The antibody Fv studied here covers a patch near the C-terminal end of an H-NS histone family protein from Burkholderia, where a short helix and nearby loops present a mix of charged and nonpolar side chains. Every structure and binding outcome described comes from computation, not experiment.

Target sequence: MNSTKTLEEMLEEQAALQAAIRAAQAAQRQPAIAEIKALMEKHGITVADLNSRSRTSSRPSGSKVPAKYRNPDNGATWTGRGKPPAWIRGKDRSAFEI

Starting design: VH: EVKLHQSGAELVNPGASVKISCKAPGYLATLRYTEWVKQRPGHGLEWIGEIDSENDETNYNEKFKDKATFTADTSSNTAYMQLSSLTSDDSAVYYCAKGAMRYWGQGTTVTVSS VL: DIELTQSPSSMYASLGERVTITCKASQDIEKLLNWFQQKPGKSPKTLIYHSNKLFDGVPSRFSGSGSGQDYSLIISSLEFEDMGIYYCLQLDKKPRTFGGGTKLELK

Here is the predicted structure of the unmutated complex.
């Protein structure tokens, strides 16, 4: 019988296709992001190190406590341990979770 | 792809309770906070509150503090919201969200029969 | 509680058109504002977080701007799949609060 689709069916198919394209694009990026994160973790590299800061990020013991929070404005991170940095002090921590 | 998985739709009697689950797969399981949101047709979205799965600390919107109770099970990476003493006003779609509300569940429809 | 006022509440736009949706907060929310899209019967999909950060997998035609009390979501060239309801959400203070939504329909 009729293979002509309604406008609503065509819009649903378009939305499904676009979602699949976005998922494929994200999937292509995710392995590369995972490799970058793995290298950063393996070598104790932080985002601050990538911002041309030199050796204070040195790796004394290889202990790697993952960051739990990020300031999206400048990329600064915090593990959630110890004294909170100024950018998160007195603020709602769940709003900065990574 | 990376989605929170909520329990299925509920049809319940007035005065009953329901418990909605929110399971966090993969990377989402590392996130501490689970947020809960109510959506009714014509009433917009309302934040119910949050739970910190690391220490079970909860923060409730005052409007819902006598209605909702949050728990979390870190061994299953699942957060729960229980709604008690259900009335028709509780009929809604309920969402969980994580990661500063960047990641959302698919929603759980609760229908309280009249 | 922080009130978020979205404008417009609804609008019609043509394919390829530039669309701007605004969200005004009752106080400074320090860029702690997300934008998400919701289609009928579907879950929310985050577009923008922290005022101007594009969420992973979201097309680059979406962008956000603003600080203080005034925020905007911009769609540079409207596409068919962009129809739906758009919401802002603030995360500066508890309770979290939402804008009233903007329904975007194809002309």
């Amino acid at each position: 019988m009729n293979s002509t689709k309604t406008l609503e069916e065509m819009l649903e198919e378009q939305a499904a296709l676009q979602a699949a394209i976005r998922a494929a694009q994200a999937a292509q990026r995710q392995p590369a992001i995972a490799e970058i994160k793995a290298l950063m973790e393996k070598h104790g590299i932080t985002v601050a190190d990538l911002n041309s800061r030199s050796r204070t990020s040195s790796r004394p013991s290889g202990s790697k406590v993952p960051a739990k929070y990020r300031n999206p404005d400048n990329g600064a991170t915090w593990t959630g341990r110890g004294k909170p940095p100024a950018w998160i002090r007195g603020k709602d921590r769940s709003a900065f979770e990574i | 792809e990376v989605k929170l998985h909520q329990s299925g739709a509920e049809l319940v009697n007035p005065g009953a309770s329901v418990k909605i689950s929110c399971k966090a797969p993969g990377y989402l399981a590392t996130l501490r906070y689970t947020e809960w949101v109510k959506q009714r047709p014509g009433h917009g979205l309302e934040w119910i509150g949050e739970i910190d799965s690391e220490n079970d600390e909860t923060n409730y919107n005052e409007k819902f503090k006598d209605k909702a109770t949050f728990t979390a099970d870190t061994s299953s990476n699942t957060a729960y919201m229980q709604l008690s003493s259900l009335t028709s006003d509780d009929s809604a779609v309920y969402y969980c969200a994580k990661g500063a509300m960047r990641y959302w569940g698919q929603g759980t429809t609760v229908t309280v029969s009249s | 509680d922080i009130e978020l006022t979205q404008s417009p509440s609804s609008m019609y736009a043509s394919l390829g058109e530039r669309v701007t949706i605004t969200c005004k907060a009752s106080q400074d929310i320090e860029k702690l504002l997300n934008w998400f899209q919701q289609k009928p019967g579907k879950s929310p999909k985050t577009l923008i977080y922290h005022s101007n950060k594009l969420f992973d997998g979201v097309p680059s035609r979406f962008s956000g701007s603003g600080s203080g009390q005034d925020y905007s979501l911009i769609i540079s060239s409207l596409e068919f799949e962009d129809m739906g309801i758009y919401y802002c959400l603030q995360l500066d203070k508890k309770p979290r609060t939402f804008g009233g939504g903007t329904k975007l329909e194809l002309k």

Residues are numbered sequentially along each chain, and binder residues are marked VH or VL. Each variant is compared with the parent sequence, the best design so far.

What follows from aspartate in place of VH Leu31, lysine in place of VH Tyr33, leucine in place of VL Asp92 and lysine in place of VL Arg96?

Prediction: The variant ranks worse and has no reliable pose. In the parent, VH Leu31 packs against target Glu97 and Ile98, while VH Tyr33 hydrogen-bonds to target Tyr69 and rests on Ser94 and Glu97. Charged replacements may suit this packing poorly, though no mutation is tested alone.

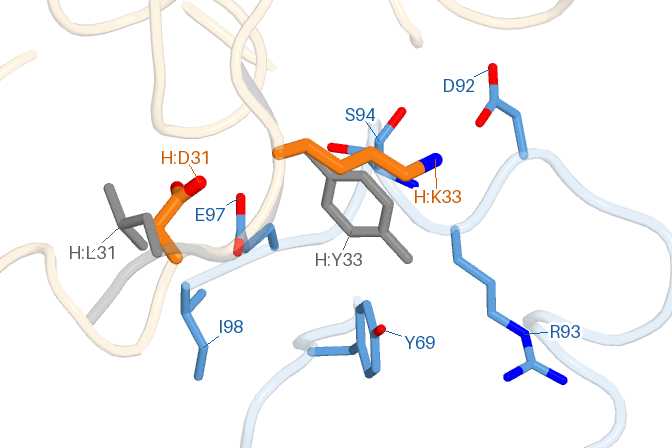
VH Lys33 and Asp31 overlaid on the parent's pose near target Tyr69, Glu97 and Ile98, with old side chains gray, new ones orange and target residues blue. The close-ups each come from a single predicted structure, whose polar contacts are dashed; some don't hold up in repeat predictions, and the text doesn't count them.

How does the starting design take isoleucine in place of VH Ala100 and lysine in place of VL Arg96?

Prediction: The pair is expected to reduce affinity. VH Ala100 in CDR-H3 sits against target Ala95, and VL Arg96 in CDR-L3 forms a salt bridge with target Asp92 and a hydrogen bond to Ser94. Both mutations preserve the general chemistry, and without a dependable pose the setback is unexplained.

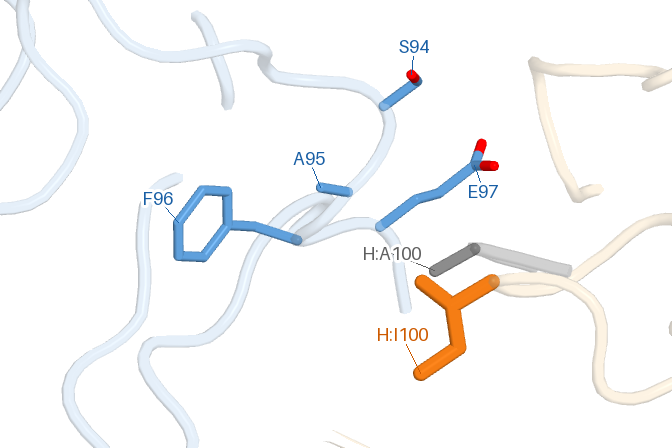
VH Ile100 overlaid on the parent's pose beside target Ala95 and Glu97.

What about tyrosine in place of VL Leu32 and aspartate in place of VL Arg96?

Prediction: The calculation disfavors this variant and cannot place it with confidence. VL Leu32 had packed against target Phe96. The charge reversal is a plausible cause, since it would set one carboxylate against another at target Asp92.

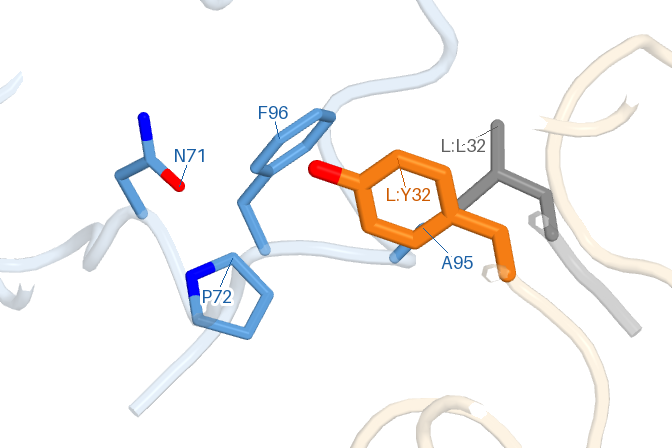
VL Tyr32 with target Pro72, Ala95 and Phe96.

How does the binder fare with lysine in place of VH Gly99 and asparagine in place of VL His50?

Prediction: It ranks worse, with no trustworthy pose. VH Gly99 only grazes target Glu97, but VL His50 in CDR-L2 lies against target Pro72 and hydrogen-bonds to Asp73. Asparagine lacks the flat ring that may suit the proline.

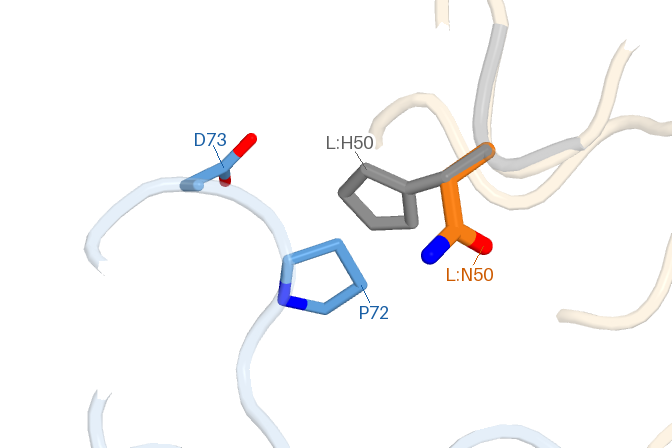
VL Asn50 overlaid on the parent's pose near target Pro72 and Asp73.

What is the effect of lysine in place of VH Glu50 and alanine in place of VL Leu32?

Prediction: The ranking hardly moves. VH Lys50 turns a like-charge encounter with target Asp92 into a salt bridge and keeps the hydrogen bond to Ser94. However, VL Ala32 loses target Phe96, and the pose shifts, breaking the salt bridges from VL Lys31 to target Asp73 and VL Lys94 to target Asp92. Gains and losses may cancel.

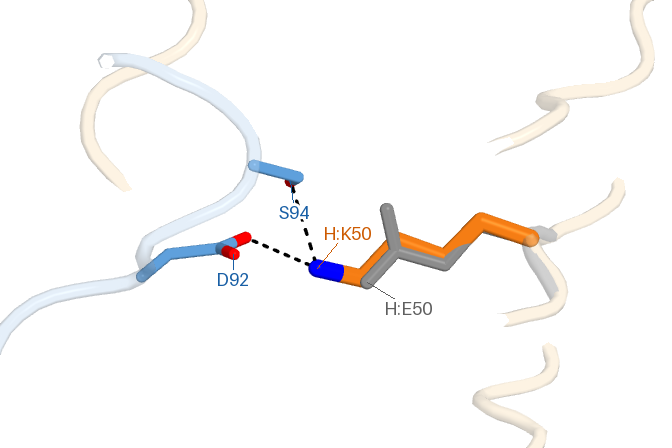
VH Lys50 with target Asp92 and Ser94, the parent overlaid on the new pose.

What comes of glycine in place of VH Tyr27, serine in place of VL Glu30, histidine in place of VL Lys94 and isoleucine in place of VL Arg96?

Prediction: Lower affinity is expected, and no convincing pose emerges. The mutations remove the ring packed against target Ile98 and the charges that paired with target Lys91 (VL Glu30) and Asp92 (VL Lys94 and Arg96). Stripping so much complementary charge is probably costly.

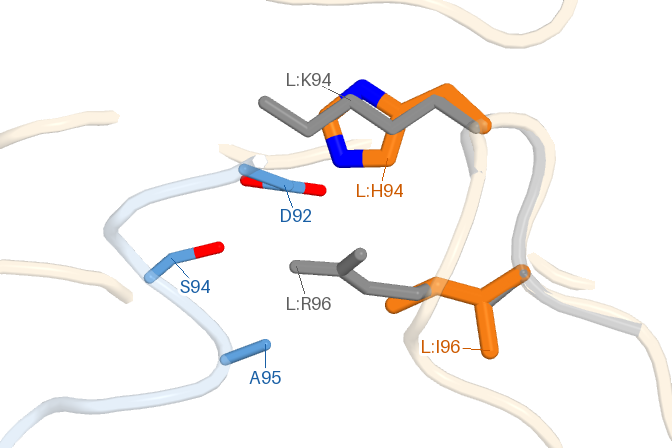
VL His94 and Ile96 overlaid on the parent's pose near target Asp92 and Ser94.

Where does a variant rank with phenylalanine in place of VH Tyr27 and serine in place of VH Glu50?

Prediction: It is roughly level with the parent sequence. Neither new residue makes lasting contact. Packing on target Ile98 and a hydrogen bond to Ser94 disappear, perhaps offset by relief of the repulsion at target Asp92.

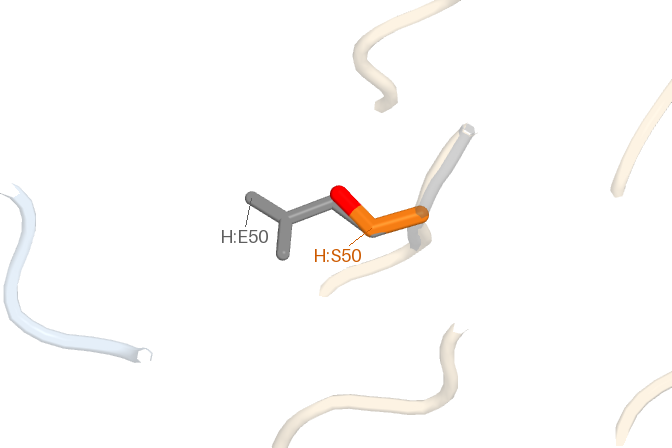
VH Ser50, with the parent overlaid on the new pose and no target residue near enough to draw.

What happens with glycine in place of VH Ala29, asparagine in place of VH Glu50, lysine in place of VH Gly99 and aspartate in place of VL Glu30?

Prediction: This set is expected to enhance affinity and becomes the parent sequence. VH Asn50 removes the negative charge near target Asp92, VH Lys99 packs against target Ile98 and hydrogen-bonds to its backbone, and VL Asp30 retains the salt bridge to target Lys91. VH Gly29 just brushes target Val47. The pose shifts, bringing VH Tyr27 onto the target helix bearing Lys37 and Met40. Credit cannot be divided, but VH Lys99, earlier disfavored alongside VL Asn50, is evidently tolerated here.

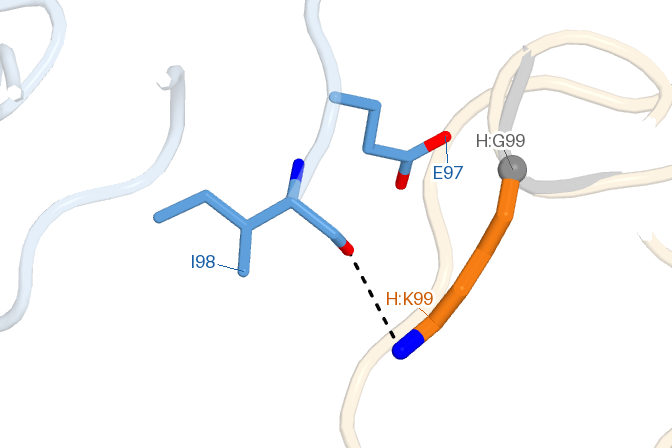
VH Lys99 with target Glu97 and Ile98, the parent overlaid on the new pose.

How does this parent respond to glycine in place of VH Ala100 and valine in place of VL Leu32?

Prediction: Expected affinity is essentially unchanged. VH Gly100 trades packing on target Ala95 for a backbone hydrogen bond with Ser94, which may compensate. The shorter VL Val32 only skims target Ala95 and Phe96.

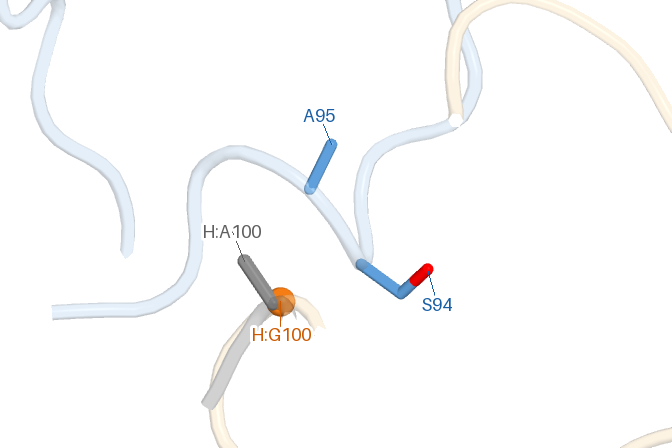
VH Gly100 with target Ser94 and Ala95.

What results from methionine in place of VH Leu31, leucine in place of VH Ala100, aspartate in place of VH Arg102 and arginine in place of VL Leu91?

Prediction: The variant is disfavored by the calculation. VH Leu100 covers target Ala95 and Glu97, and VL Arg91 reaches Ala95 and the Ser94 backbone, while VH Met31 makes no consistent contact. But VH Arg102 and Arg32 no longer supply their hydrogen bonds to target Glu97. An aspartate near this acidic residue may outweigh the added packing.

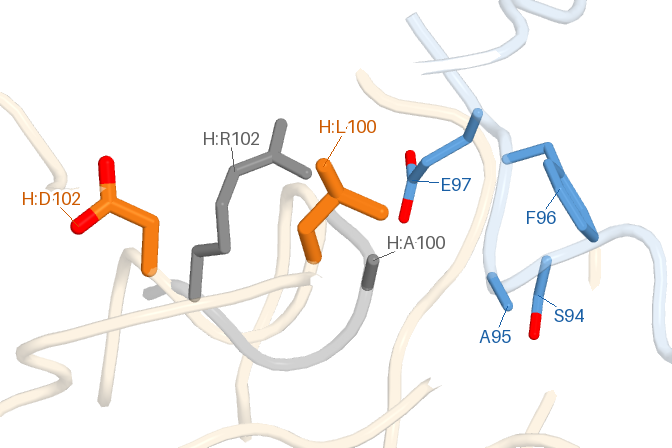
VH Leu100 and Asp102 with target Ala95 and Glu97, the parent overlaid on the new pose.

What do tryptophan in place of VH Tyr27 and tyrosine in place of VL Asp92 bring?

Prediction: The calculation shows no clear preference. VH Trp27 covers target Lys37 and Met40 as tyrosine did. VL Tyr92 exchanges a salt bridge with target Lys91 for packing against it, and adds a backbone hydrogen bond with target Asp92. The parent sequence stays.

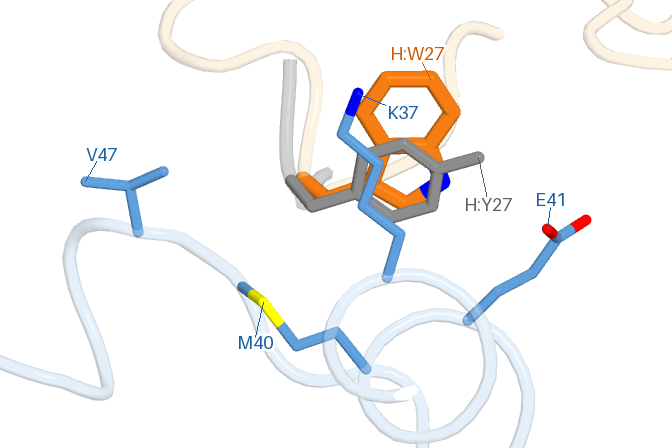
VH Trp27 with target Lys37, Met40, Glu41 and Val47.

What is the result of glycine in place of VH Arg102 and leucine in place of VL Tyr49?

Prediction: The variant ranks far worse, and its pose is unresolved. Glycine cannot reproduce the arginine side chain's hydrogen bond to the target Glu97 backbone, and it may loosen CDR-H3. Framework residue VL Tyr49 had only slight contact with target Pro72, but could also support neighboring loops.

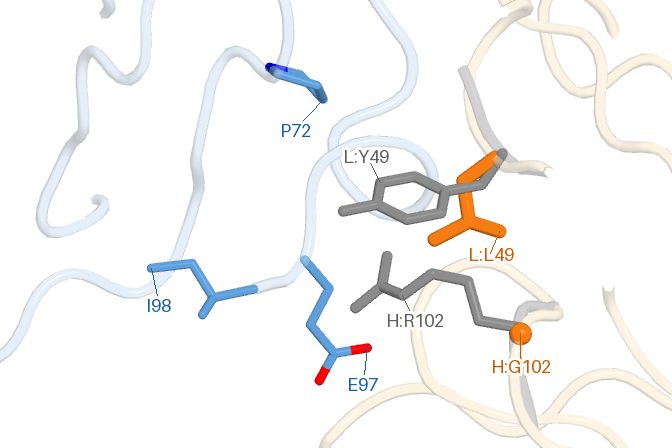
VH Gly102 and VL Leu49 overlaid on the parent's pose near target Pro72, Glu97 and Ile98.

On the current parent, what follows from isoleucine in place of VH Ala100 and lysine in place of VL Arg96?

Prediction: The pair is favored by the calculation and is carried forward. VH Ile100 maintains nonpolar contact with target Ala95, and VL Lys96 keeps both bonds to target Asp92 and Ser94. VH Arg32 now packs against target Lys68 and VH Glu35 bonds to Ser94, although VH Arg32 and Arg102 release target Glu97. The same pair ranked worse on the starting design, so its value depends on the background, perhaps through the shifted pose.

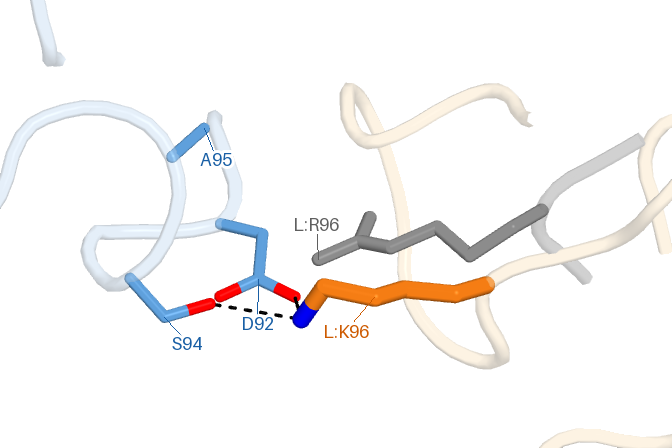
VL Lys96 with target Asp92, Ser94 and Ala95.

What about alanine in place of VH Tyr33, tyrosine in place of VH Glu35, arginine in place of VL Asp92 and glutamine in place of VL Lys96?

Prediction: A large drop in affinity is expected. VH Ala33 abandons target Tyr69 and Ser94, though VH Tyr35 reaches Ser94 and Glu97. VL Gln96 offers target Asp92 a neutral hydrogen bond instead of a salt bridge, and VL Arg92 puts positive charge against target Lys91. The lost ring and poorer charge matching may both contribute.

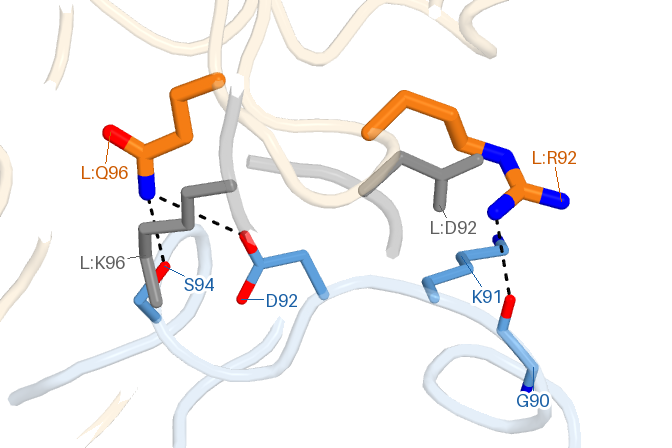
VL Arg92 and Gln96 with target Gly90, Lys91, Asp92 and Ser94.

How do isoleucine in place of VL Leu91 and tyrosine in place of VL Asp92 compare with the parent?

Prediction: The variant ranks better and becomes the parent sequence. VL Ile91 packs against target Ala95, which leucine only brushed. VL Tyr92 keeps the backbone hydrogen bond with target Asp92 and adds packing on Lys91, whose long hydrocarbon stem suits a ring. This tyrosine gave no net gain earlier with VH Trp27, so its partners may matter.

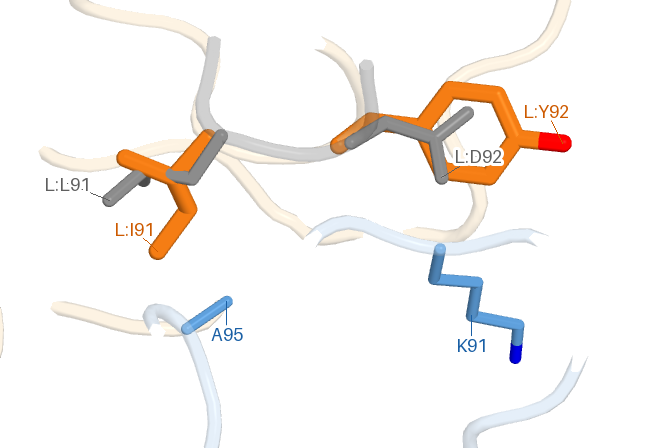
VL Ile91 and Tyr92 with target Lys91 and Ala95.

What happens with asparagine in place of VL Asp30 and glycine in place of VL Ile91?

Prediction: The calculation strongly disfavors the pair. Neutral VL Asn30 loses the salt bridge to target Lys91, VL Gly91 has no side chain to cover target Ala95, and VL Lys96 loses its salt bridge to target Asp92. New hydrogen bonds from VH Gly26 and Tyr27 to target Glu41 and Lys37 apparently cannot compensate.

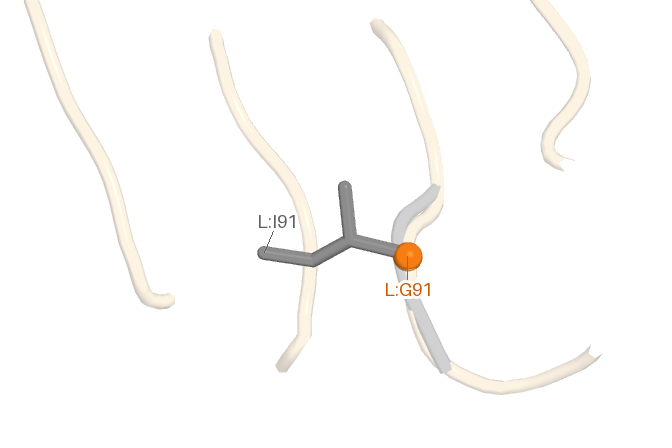
VL Gly91, with the parent overlaid on the new pose and no target residue near enough to draw.

What is the effect of glutamate in place of VH Asn50, alanine in place of VH Ile100, leucine in place of VL Ile91 and tryptophan in place of VL Tyr92?

Prediction: This variant ranks much worse. VH Glu50 regains its hydrogen bond to target Ser94 but again crowds Asp92 with like charge. VH Ala100 and VL Leu91 still meet target Ala95, yet the alanine loses the contacts isoleucine made with Glu97. VL Trp92 stays on target Lys91 without the backbone bond to Asp92. Repulsion and thinner packing plausibly combine.

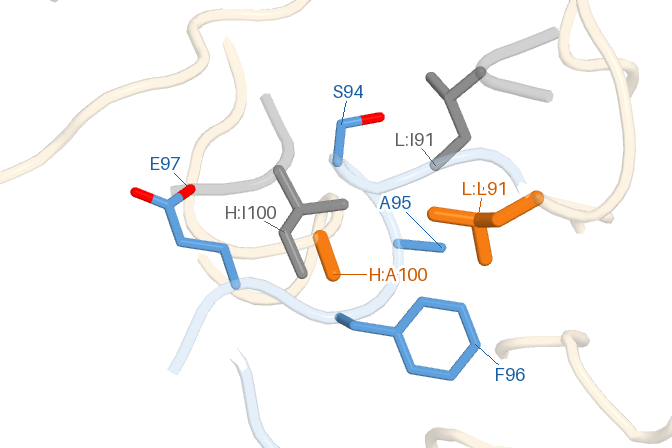
VH Ala100 and VL Leu91 with target Ser94, Ala95, Phe96 and Glu97.

The best design overall carries VH Gly29, Asn50, Lys99 and Ile100 with VL Asp30, Ile91, Tyr92 and Lys96. It ranks far better than the starting design, and its predicted interface is moderately confident.

Final design: VH: EVKLHQSGAELVNPGASVKISCKAPGYLGTLRYTEWVKQRPGHGLEWIGNIDSENDETNYNEKFKDKATFTADTSSNTAYMQLSSLTSDDSAVYYCAKKIMRYWGQGTTVTVSS VL: DIELTQSPSSMYASLGERVTITCKASQDIDKLLNWFQQKPGKSPKTLIYHSNKLFDGVPSRFSGSGSGQDYSLIISSLEFEDMGIYYCLQIYKKPKTFGGGTKLELK

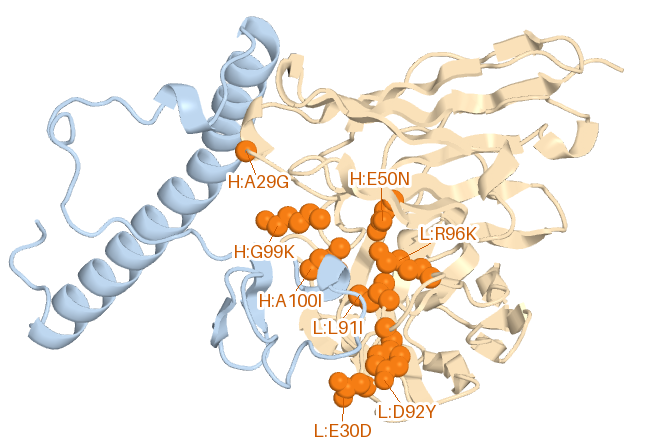
The final complex, with the target pale blue, the binder pale orange and side chains that differ from the start as orange spheres.

The predictions favor matching charges and close packing along the target stretch from Lys91 to Glu97. Target Asp92 pairs with positive residues at VL 94 and 96, and target Lys91 with an acid at VL 30 and a tyrosine at VL 92. Target Ala95 takes branched nonpolar side chains at VH 100 and VL 91, while Phe96 meets VL Leu32 and His50. Around this center, rings cover the target: VH Tyr33 at Tyr69, Ser94 and Glu97, VH Tyr27 at Lys37 and Met40, and VL Tyr49 and His50 at Pro72. Salt bridges from VH Glu54 to target Lys68 and VL Lys53 to target Asp73 complete the rim.

The calculations argue against an acid at VH 50, loss of charge at VL 30 or 96, glycine at VL 91, and replacing VH Tyr33 or Arg102. Every variant combines mutations, so these preferences are inferences that may change with the surrounding sequence.